The target is a YolD-like family protein from Bacillus.

Target sequence: MKFILPEHNEALRQLHLAKKIERLVLSPEQLEEFEYTIATAMSEDLALNFDLFDNRFVREITGKVGYVDHLRKEFKVKDDRGDTNFIRFADILNVKTP

Starting binder sequence: MSPEERRERKERLKRMVEVIKFRLDFRDIRIQNALEERLRELEEEGEGSEEEMRRIRRLMRRIERIVERIMRRLDRILEEIERLQ

Folding the sequences together gives this model.
Amino acid sequence: MKFILPEHNEALRQLHLAKKIERLVLSPEQLEEFEYTIATAMSEDLALNFDLFDNRFVREITGKVGYVDHLRKEFKVKDDRGDTNFIRFADILNVKTP
Amino acid sequence: MSPEERRERKERLKRMVEVIKFRLDFRDIRIQNALEERLRELEEEGEGSEEEMRRIRRLMRRIERIVERIMRRLDRILEEIERLQ
Repeated sequence: MKFILPEHNEALRQLHLAKKIERLVLSPEQLEEFEYTIATAMSEDLALNFDLFDNRFVREITGKVGYVDHLRKEFKVKDDRGDTNFIRFADILNVKTP
Repeated sequence: MSPEERRERKERLKRMVEVIKFRLDFRDIRIQNALEERLRELEEEGEGSEEEMRRIRRLMRRIERIVERIMRRLDRILEEIERLQ
């Protein structure tokens, strides 16, 4: 299921005119791929491997995404040890299947 | 339908809603962050950028209200799914 707001398209048009979208740390293509990968794994109840920015380190977590907290812009990941982790969307450096 | 099958259906439905919430939030955060960065750059440019800054702020507020409304509806759907027999 694809969900795109017209307002998000308008924002992208504004950013394109200003040529600012290309200055994000990750490319738009990489972020779209992350979205697809995470959404698919959530739908199929599959685990993912995340590389996360944590202060000045790269931290690795493997687990299933279950709960999305809109207010905090985080999602809950239960790792393979059974521990609960909350991942900020902004901290994601990479995601892949294990 | 057995109780186990009913529970599994409920869990599948909840996952579908959480996927929708995730996709909306993930896109919204990327766009809001990019718009905030643009505002900071326009503030540094100073005079001559005020109309663009107002336009961006209005767009950000409009998006925020729409996303919040959609999220509240999705949360109500999750509550209805939990009450399924």

All structures and binding changes described here come from computational prediction, not from experiment.

## Mutant 1: Val19Ala

Val19, in the binder's first helix, rests against the target's Ala39, Met42 and Ser43. Shortening it is predicted to diminish binding. Of these residues, alanine reaches only Ala39, and the lost packing may explain the result. The starting design remains the running best.

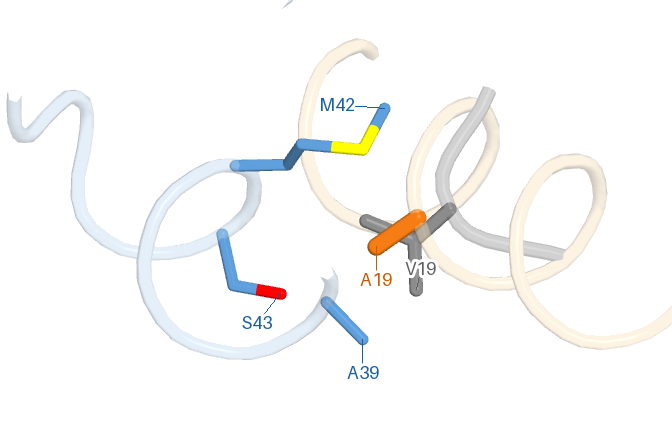
Val19Ala beside target Ala39, Met42 and Ser43, with the old side chain gray, the new one orange and target residues blue. These views use one predicted model apiece and draw its polar contacts as dashes; some don't hold up in repeat predictions, and the text doesn't count them.

## Mutant 2: Leu24Met + Arg30Val + Glu68Gln

Binder Leu24 contacts target Phe3 and Leu5, Arg30 lies against target Leu31, and Glu68, in the second helix, grazes target His70. The mutant underperforms in silico and is discarded. Its placement on the target is too uncertain to support a structural explanation.

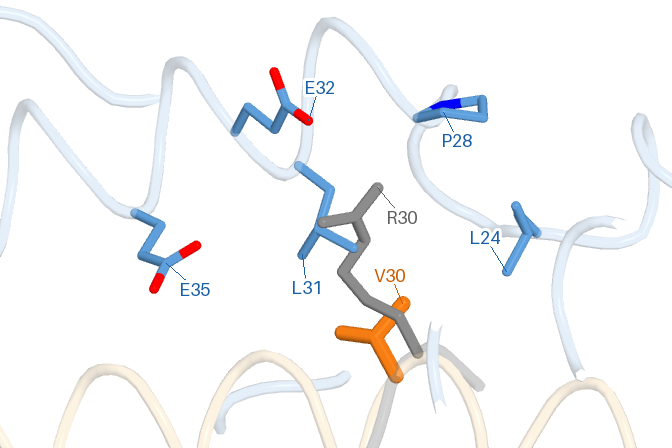
Arg30Val with target Leu24, Pro28, Leu31, Glu32 and Glu35.

## Mutant 3: Arg15Val + Arg27Glu

Binder Arg15 touches target Asp45, while Arg27 forms a salt bridge with target Glu35 and a hydrogen bond to the target's backbone at Phe3. Predicted binding is reduced, and the mutations are dropped. The binder shifts, Val15 makes only glancing contact, and Glu27 sits near target Glu35. Turning attraction into repulsion is a likely cause, though both mutations may contribute.

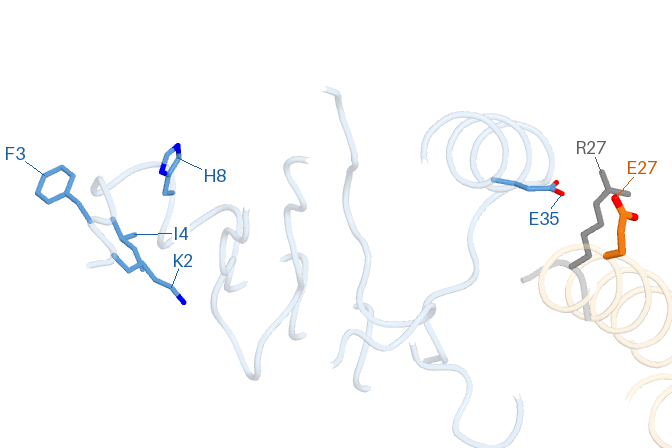
Arg27Glu with target Lys2, Phe3, Ile4, His8 and Glu35.

## Mutant 4: Asp25Ala + Glu37Asp

Binder Asp25 hydrogen-bonds to target His70, pairs with target Lys73 and touches target Phe89. Glu37 has no lasting contact. This pair is predicted to boost binding and becomes the running best. Ala25 retains only the Phe89 contact, Asp37 shows no lasting contact here, and binder Phe22 now reaches target Val68. Holding a carboxylate against an aromatic ring may have cost more than its polar bonds repaid, and alanine also favors a helix.

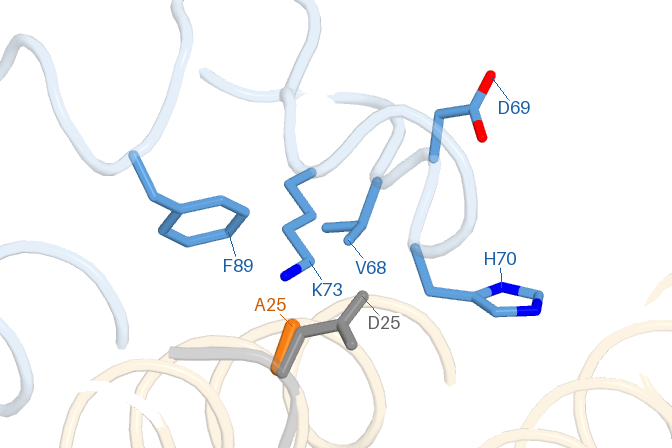
Asp25Ala with target Val68, Asp69, His70, Lys73 and Phe89.

## Mutant 5: Asp28Glu + Met71Asn

In the running best, binder Asp28 has no consistent partner, and Met71, in the second helix, leans on target His70. The mutant outperforms in silico, so both mutations are kept. Asn71 still touches His70, while the longer Glu28 forms a salt bridge with target Lys73. Restoring a partner for that lysine plausibly helps, although neither mutation is tested alone.

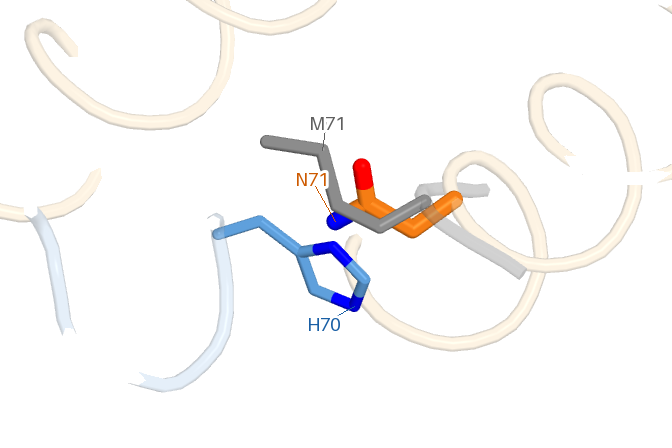
Met71Asn with target His70.

## Mutant 6: Phe22Tyr + Asp37Glu

Binder Phe22 sits in a largely hydrophobic pocket formed by target Glu35, Ile38, Ala39, Met42, Phe75 and Phe89. Asp37 now pairs with target Arg23. Predicted binding is sharply reduced, and the running best stands. Tyr22 touches the same residues, but binder Phe26 loses target Phe89, and Glu37 loses the salt bridge. The added hydroxyl may fit the pocket poorly and displace neighboring contacts.

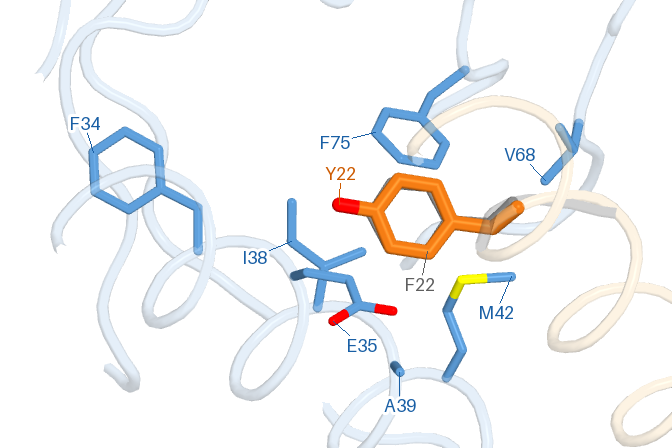
Phe22Tyr with target Phe34, Glu35, Ile38, Ala39, Met42, Val68 and Phe75.

## Mutant 7: Glu18Arg + Phe22Trp + Asp37Asn

Binder Glu18 touches target Tyr67 and hydrogen-bonds to the target's backbone at Val68. Phe22 fills the pocket, and Asp37 pairs with target Arg23. The combination is predicted to destabilize the complex greatly and is rejected. Arg18 and Asn37 make only faint contacts. Trp22 adds a hydrogen bond to the backbone of target Glu35, yet binder Phe26 again leaves target Phe89, suggesting that the larger ring crowds the site.

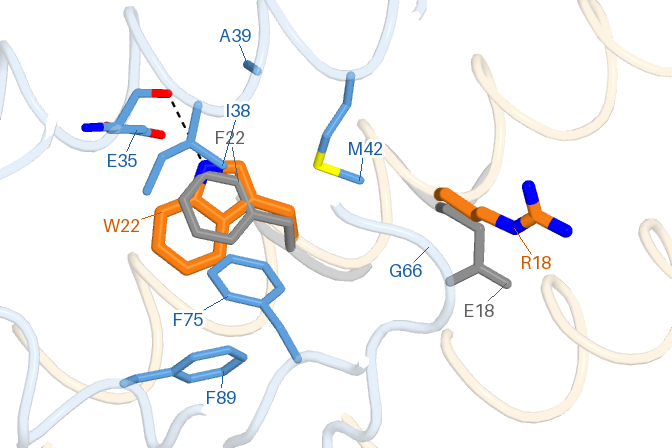
Phe22Trp and Glu18Arg with target Glu35, Ile38, Ala39, Met42, Gly66, Phe75 and Phe89.

## Mutant 8: Phe22Tyr + Arg23Glu

Next to the pocket residue Phe22, binder Arg23 contacts target Ala39 and forms a salt bridge with target Glu35. The mutant underperforms in silico and is set aside. Glu23 brings like charge close to Glu35, binder Arg27 loses its own bridge to that residue, and binder Phe26 loses target Phe89. Repulsion and poor fit could both contribute. The contacts do not explain why the predicted loss is milder than in mutant 6.

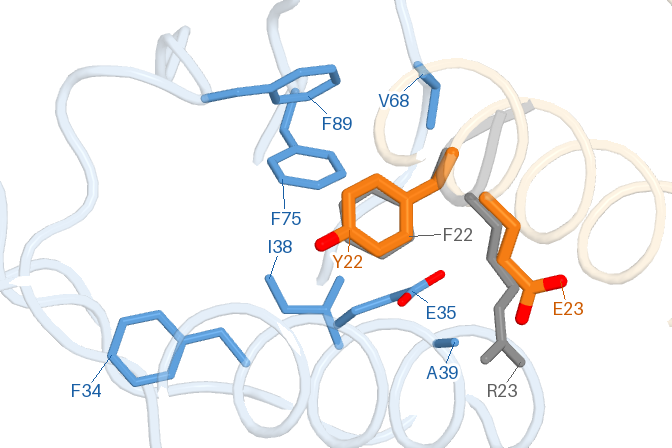
Phe22Tyr and Arg23Glu with target Phe34, Glu35, Ile38, Ala39, Val68, Phe75 and Phe89.

## Mutant 9: Arg15Ser + Phe22Trp + Asn71Leu

Binder Arg15 touches target Asp45 and hydrogen-bonds to the target's backbone at Ser43. Phe22 occupies the pocket, and Asn71 meets target His70. These mutations are predicted to diminish binding greatly, and none is kept. Ser15 bonds to the backbone of target Met42, and Leu71 retains His70. As with every enlargement of residue 22 so far, binder Phe26 parts from target Phe89, again pointing to crowding.

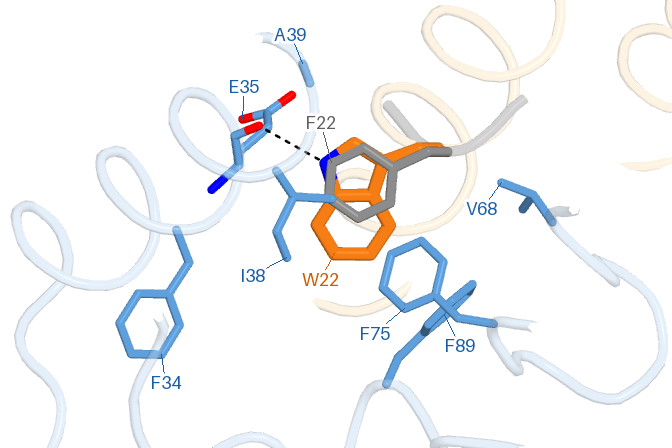
Phe22Trp with target Phe34, Glu35, Ile38, Ala39, Val68, Phe75 and Phe89.

## Mutant 10: Glu18Gln + Val19Ala + Arg40Phe

Binder Glu18 contacts target Tyr67 and Val68, Val19 meets target Ala39, Met42 and Ser43, and Arg40 lies near a like charge, target Arg23. Predicted binding is improved, making this the running best. Gln18 keeps the hydrogen bond to the Val68 backbone, and Ala19 touches only Ala39. Phe40 settles against target Arg13, His16 and Leu17, while binder Asp37 gains target His16 and Lys20. Because Val19Ala alone was unfavorable earlier, exchanging repulsion for aromatic packing at position 40 is a plausible, though unisolated, source of the gain.

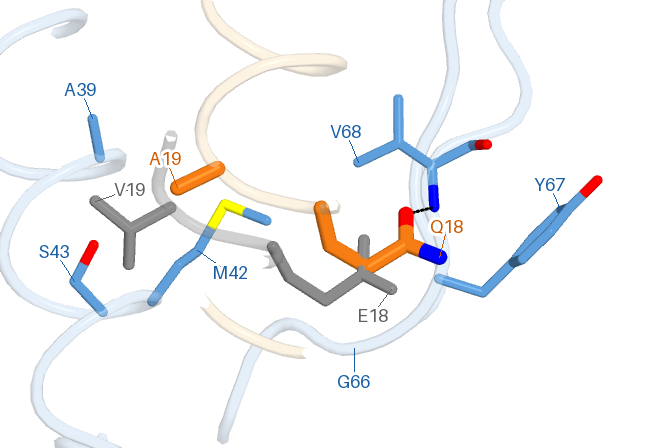
Glu18Gln and Val19Ala with target Ala39, Met42, Ser43, Gly66, Tyr67 and Val68.

## Mutant 11: Phe22Tyr + Phe26Thr + Arg30Thr

One helical turn from Phe22 and its pocket, binder Phe26 contacts target Leu31, Glu35 and Phe89. Arg30 also touches that leucine. The mutant underperforms badly in silico and is discarded. Tyr22 loses target Ala39 and Met42, Thr26 contacts only Glu35, and Thr30 hardly reaches Leu31. A new hydrogen bond from Thr26 to Glu35 apparently cannot replace so much hydrophobic packing.

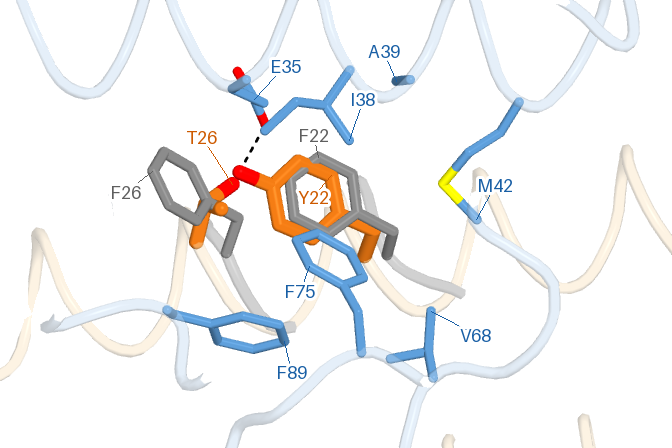
Phe22Tyr and Phe26Thr with target Glu35, Ile38, Ala39, Met42, Val68, Phe75 and Phe89.

## Mutant 12: Glu68Asp

Binder Glu68 hydrogen-bonds from the second helix to target His70. Predicted binding is essentially unchanged, and the running best keeps glutamate. The shorter Asp68 only brushes target His70 and Leu71, so the hydrogen bond seems to contribute little.

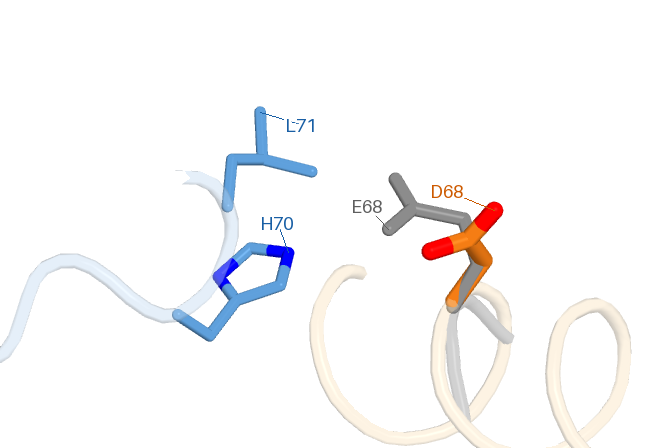
Glu68Asp with target His70 and Leu71.

## Mutant 13: Ile29Val

Binder Ile29 lies against target Lys73 and Phe89. Removing one carbon is predicted to stabilize the complex, and this mutant becomes the running best. Val29 keeps Lys73 but no longer touches Phe89. The contacts offer no clear explanation, though a smaller side chain might let its neighbors sit more comfortably around Phe89.

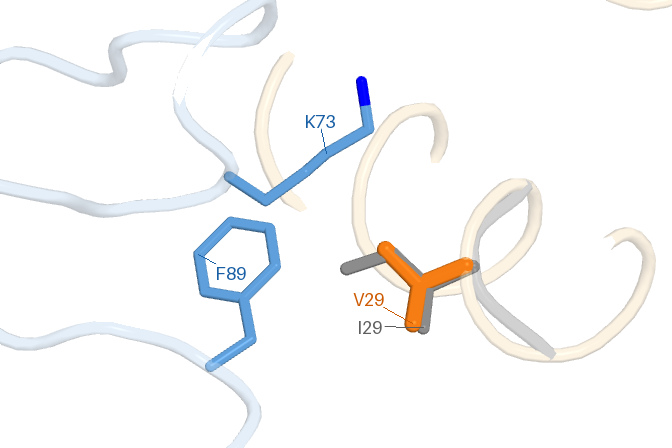
Ile29Val with target Lys73 and Phe89.

## Mutant 14: Phe26Ile + Phe40Leu

Binder Phe26 contacts target Leu31, Glu35 and Phe89, while Phe40 rests on target Arg13 and His16. Replacing both rings is predicted to diminish binding severely, so both phenylalanines stay. Ile26 fails to reach Phe89, and Leu40 trades Arg13 for target Lys20. Hydrophobicity alone seems insufficient at one or both positions.

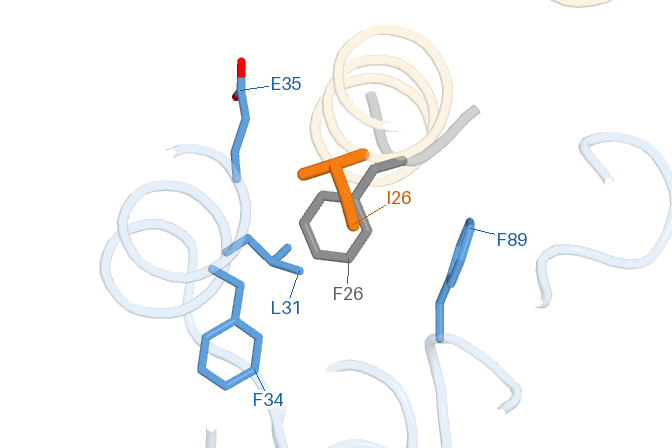
Phe26Ile with target Leu31, Phe34, Glu35 and Phe89.

## Mutant 15: Gln18Lys + Phe22Ile + Asp37Glu

Binder Gln18 bonds to the backbone of target Val68, Phe22 fills the pocket, and Asp37 engages target His16, Lys20 and Arg23. Predicted binding is greatly reduced, and the mutant is rejected. Lys18 bonds instead to the backbone of target Gly66, and Glu37 merely skims Lys20. Ile22 gains Val68 but loses target Glu35, Met42 and Phe89, suggesting that it underfills the pocket.

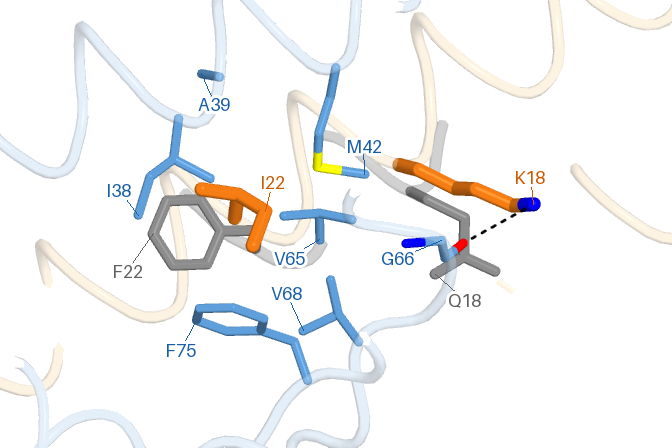
Phe22Ile and Gln18Lys with target Ile38, Ala39, Met42, Val65, Gly66, Val68 and Phe75.

## Mutant 16: Asp37Gly

Binder Asp37 hydrogen-bonds to target His16, touches target Lys20 and forms a salt bridge with target Arg23. Removing its side chain leaves predicted binding about the same, and the running best is retained. Gly37 keeps none of these contacts, so they appear dispensable. This also suggests that position 37 was not the main liability in mutants 6, 7 and 15.

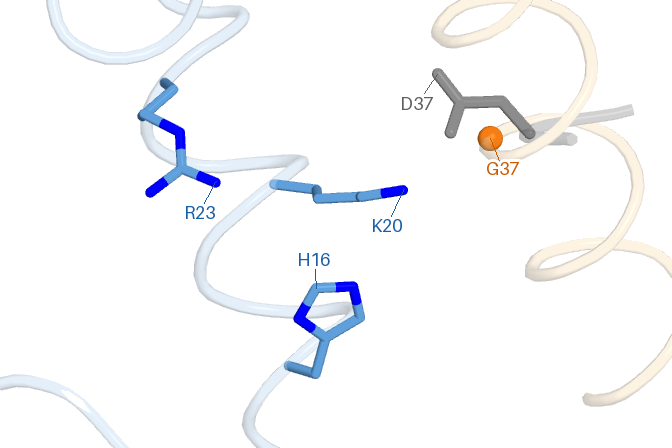
Asp37Gly with target His16, Lys20 and Arg23.

## Mutant 17: Gln18Lys + Ala25Met

Binder Gln18 hydrogen-bonds to the backbone of target Val68, and Ala25 nestles against target His70 and Phe89. The pair is predicted to destabilize the complex and is not kept. Lys18 loses the hydrogen bond, while Met25 leaves Phe89 and contacts Val68, His70 and target Lys73. Either the lost bond or the extra bulk could be responsible.

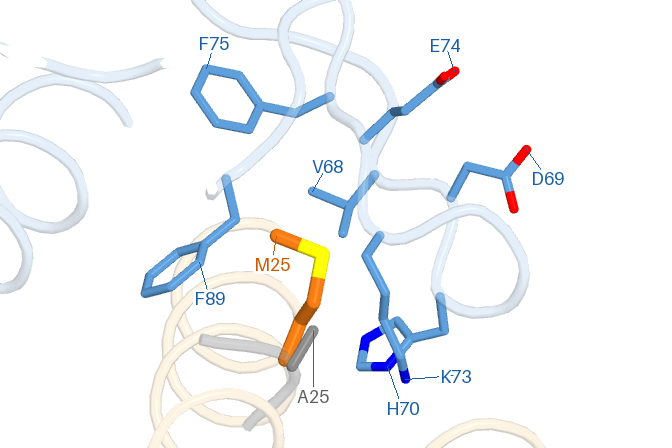
Ala25Met with target Val68, Asp69, His70, Lys73, Glu74, Phe75 and Phe89.

## Mutant 18: Phe26Leu

Binder Phe26 spans target Leu31, Glu35 and Phe89. With leucine here, predicted binding is sharply reduced, and the mutation is dropped. Leu26 makes only loose contacts, and binder Phe22 loses target Glu35 and Ala39. This single mutation isolates the importance of Phe26, whose broad ring probably both covers the target surface and helps seat Phe22.

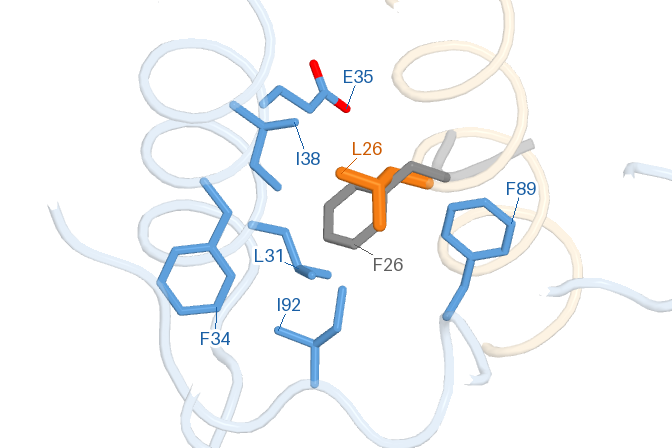
Phe26Leu with target Leu31, Phe34, Glu35, Ile38, Phe89 and Ile92.

## What the predictions favor

The best design overall is mutant 13, which carries Glu18Gln + Val19Ala + Asp25Ala + Asp28Glu + Ile29Val + Glu37Asp + Arg40Phe + Met71Asn. It far outperforms the starting design in silico, and its interface is predicted with confidence.

Final binder sequence: MSPEERRERKERLKRMVQAIKFRLAFREVRIQNALEDRLFELEEEGEGSEEEMRRIRRLMRRIERIVERINRRLDRILEEIERLQ

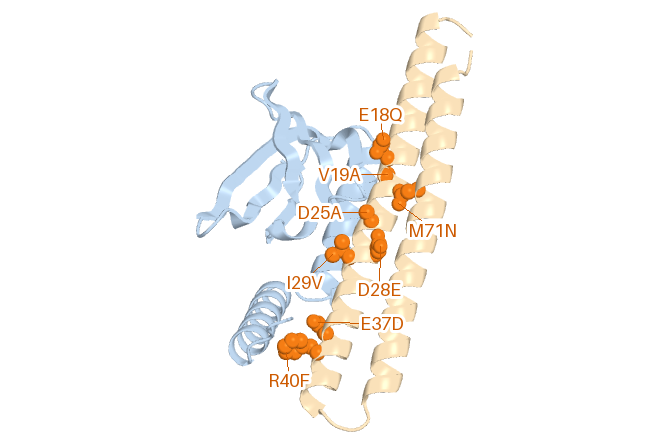
The final complex, with the target pale blue, the binder pale orange and side chains that differ from the start as orange spheres.

The binder's first helix carries most of the interface. The predictions favor phenylalanine at position 22, in the pocket lined by target Ile38, Met42, Phe75 and Phe89, and at position 26, against target Leu31 and Phe89. Every mutant altering either residue underperforms, although only position 26 is tested alone. Nearby, they favor small side chains: valine at 29 and, less certainly, alanine at 25.

Around this core, the favored design places arginines 23 and 27 against target Glu35, Glu28 against target Lys73, Gln18 at the backbone of target Val68, and Phe40 on target Arg13 and His16. Support for these comes only from combined mutations. The polar contacts of binder positions 37 and 68 appear optional.

The predictions argue against acidic residues facing target Glu35, larger or more polar rings at binder position 22, and nonaromatic replacements for either core phenylalanine, even when such changes add a hydrogen bond.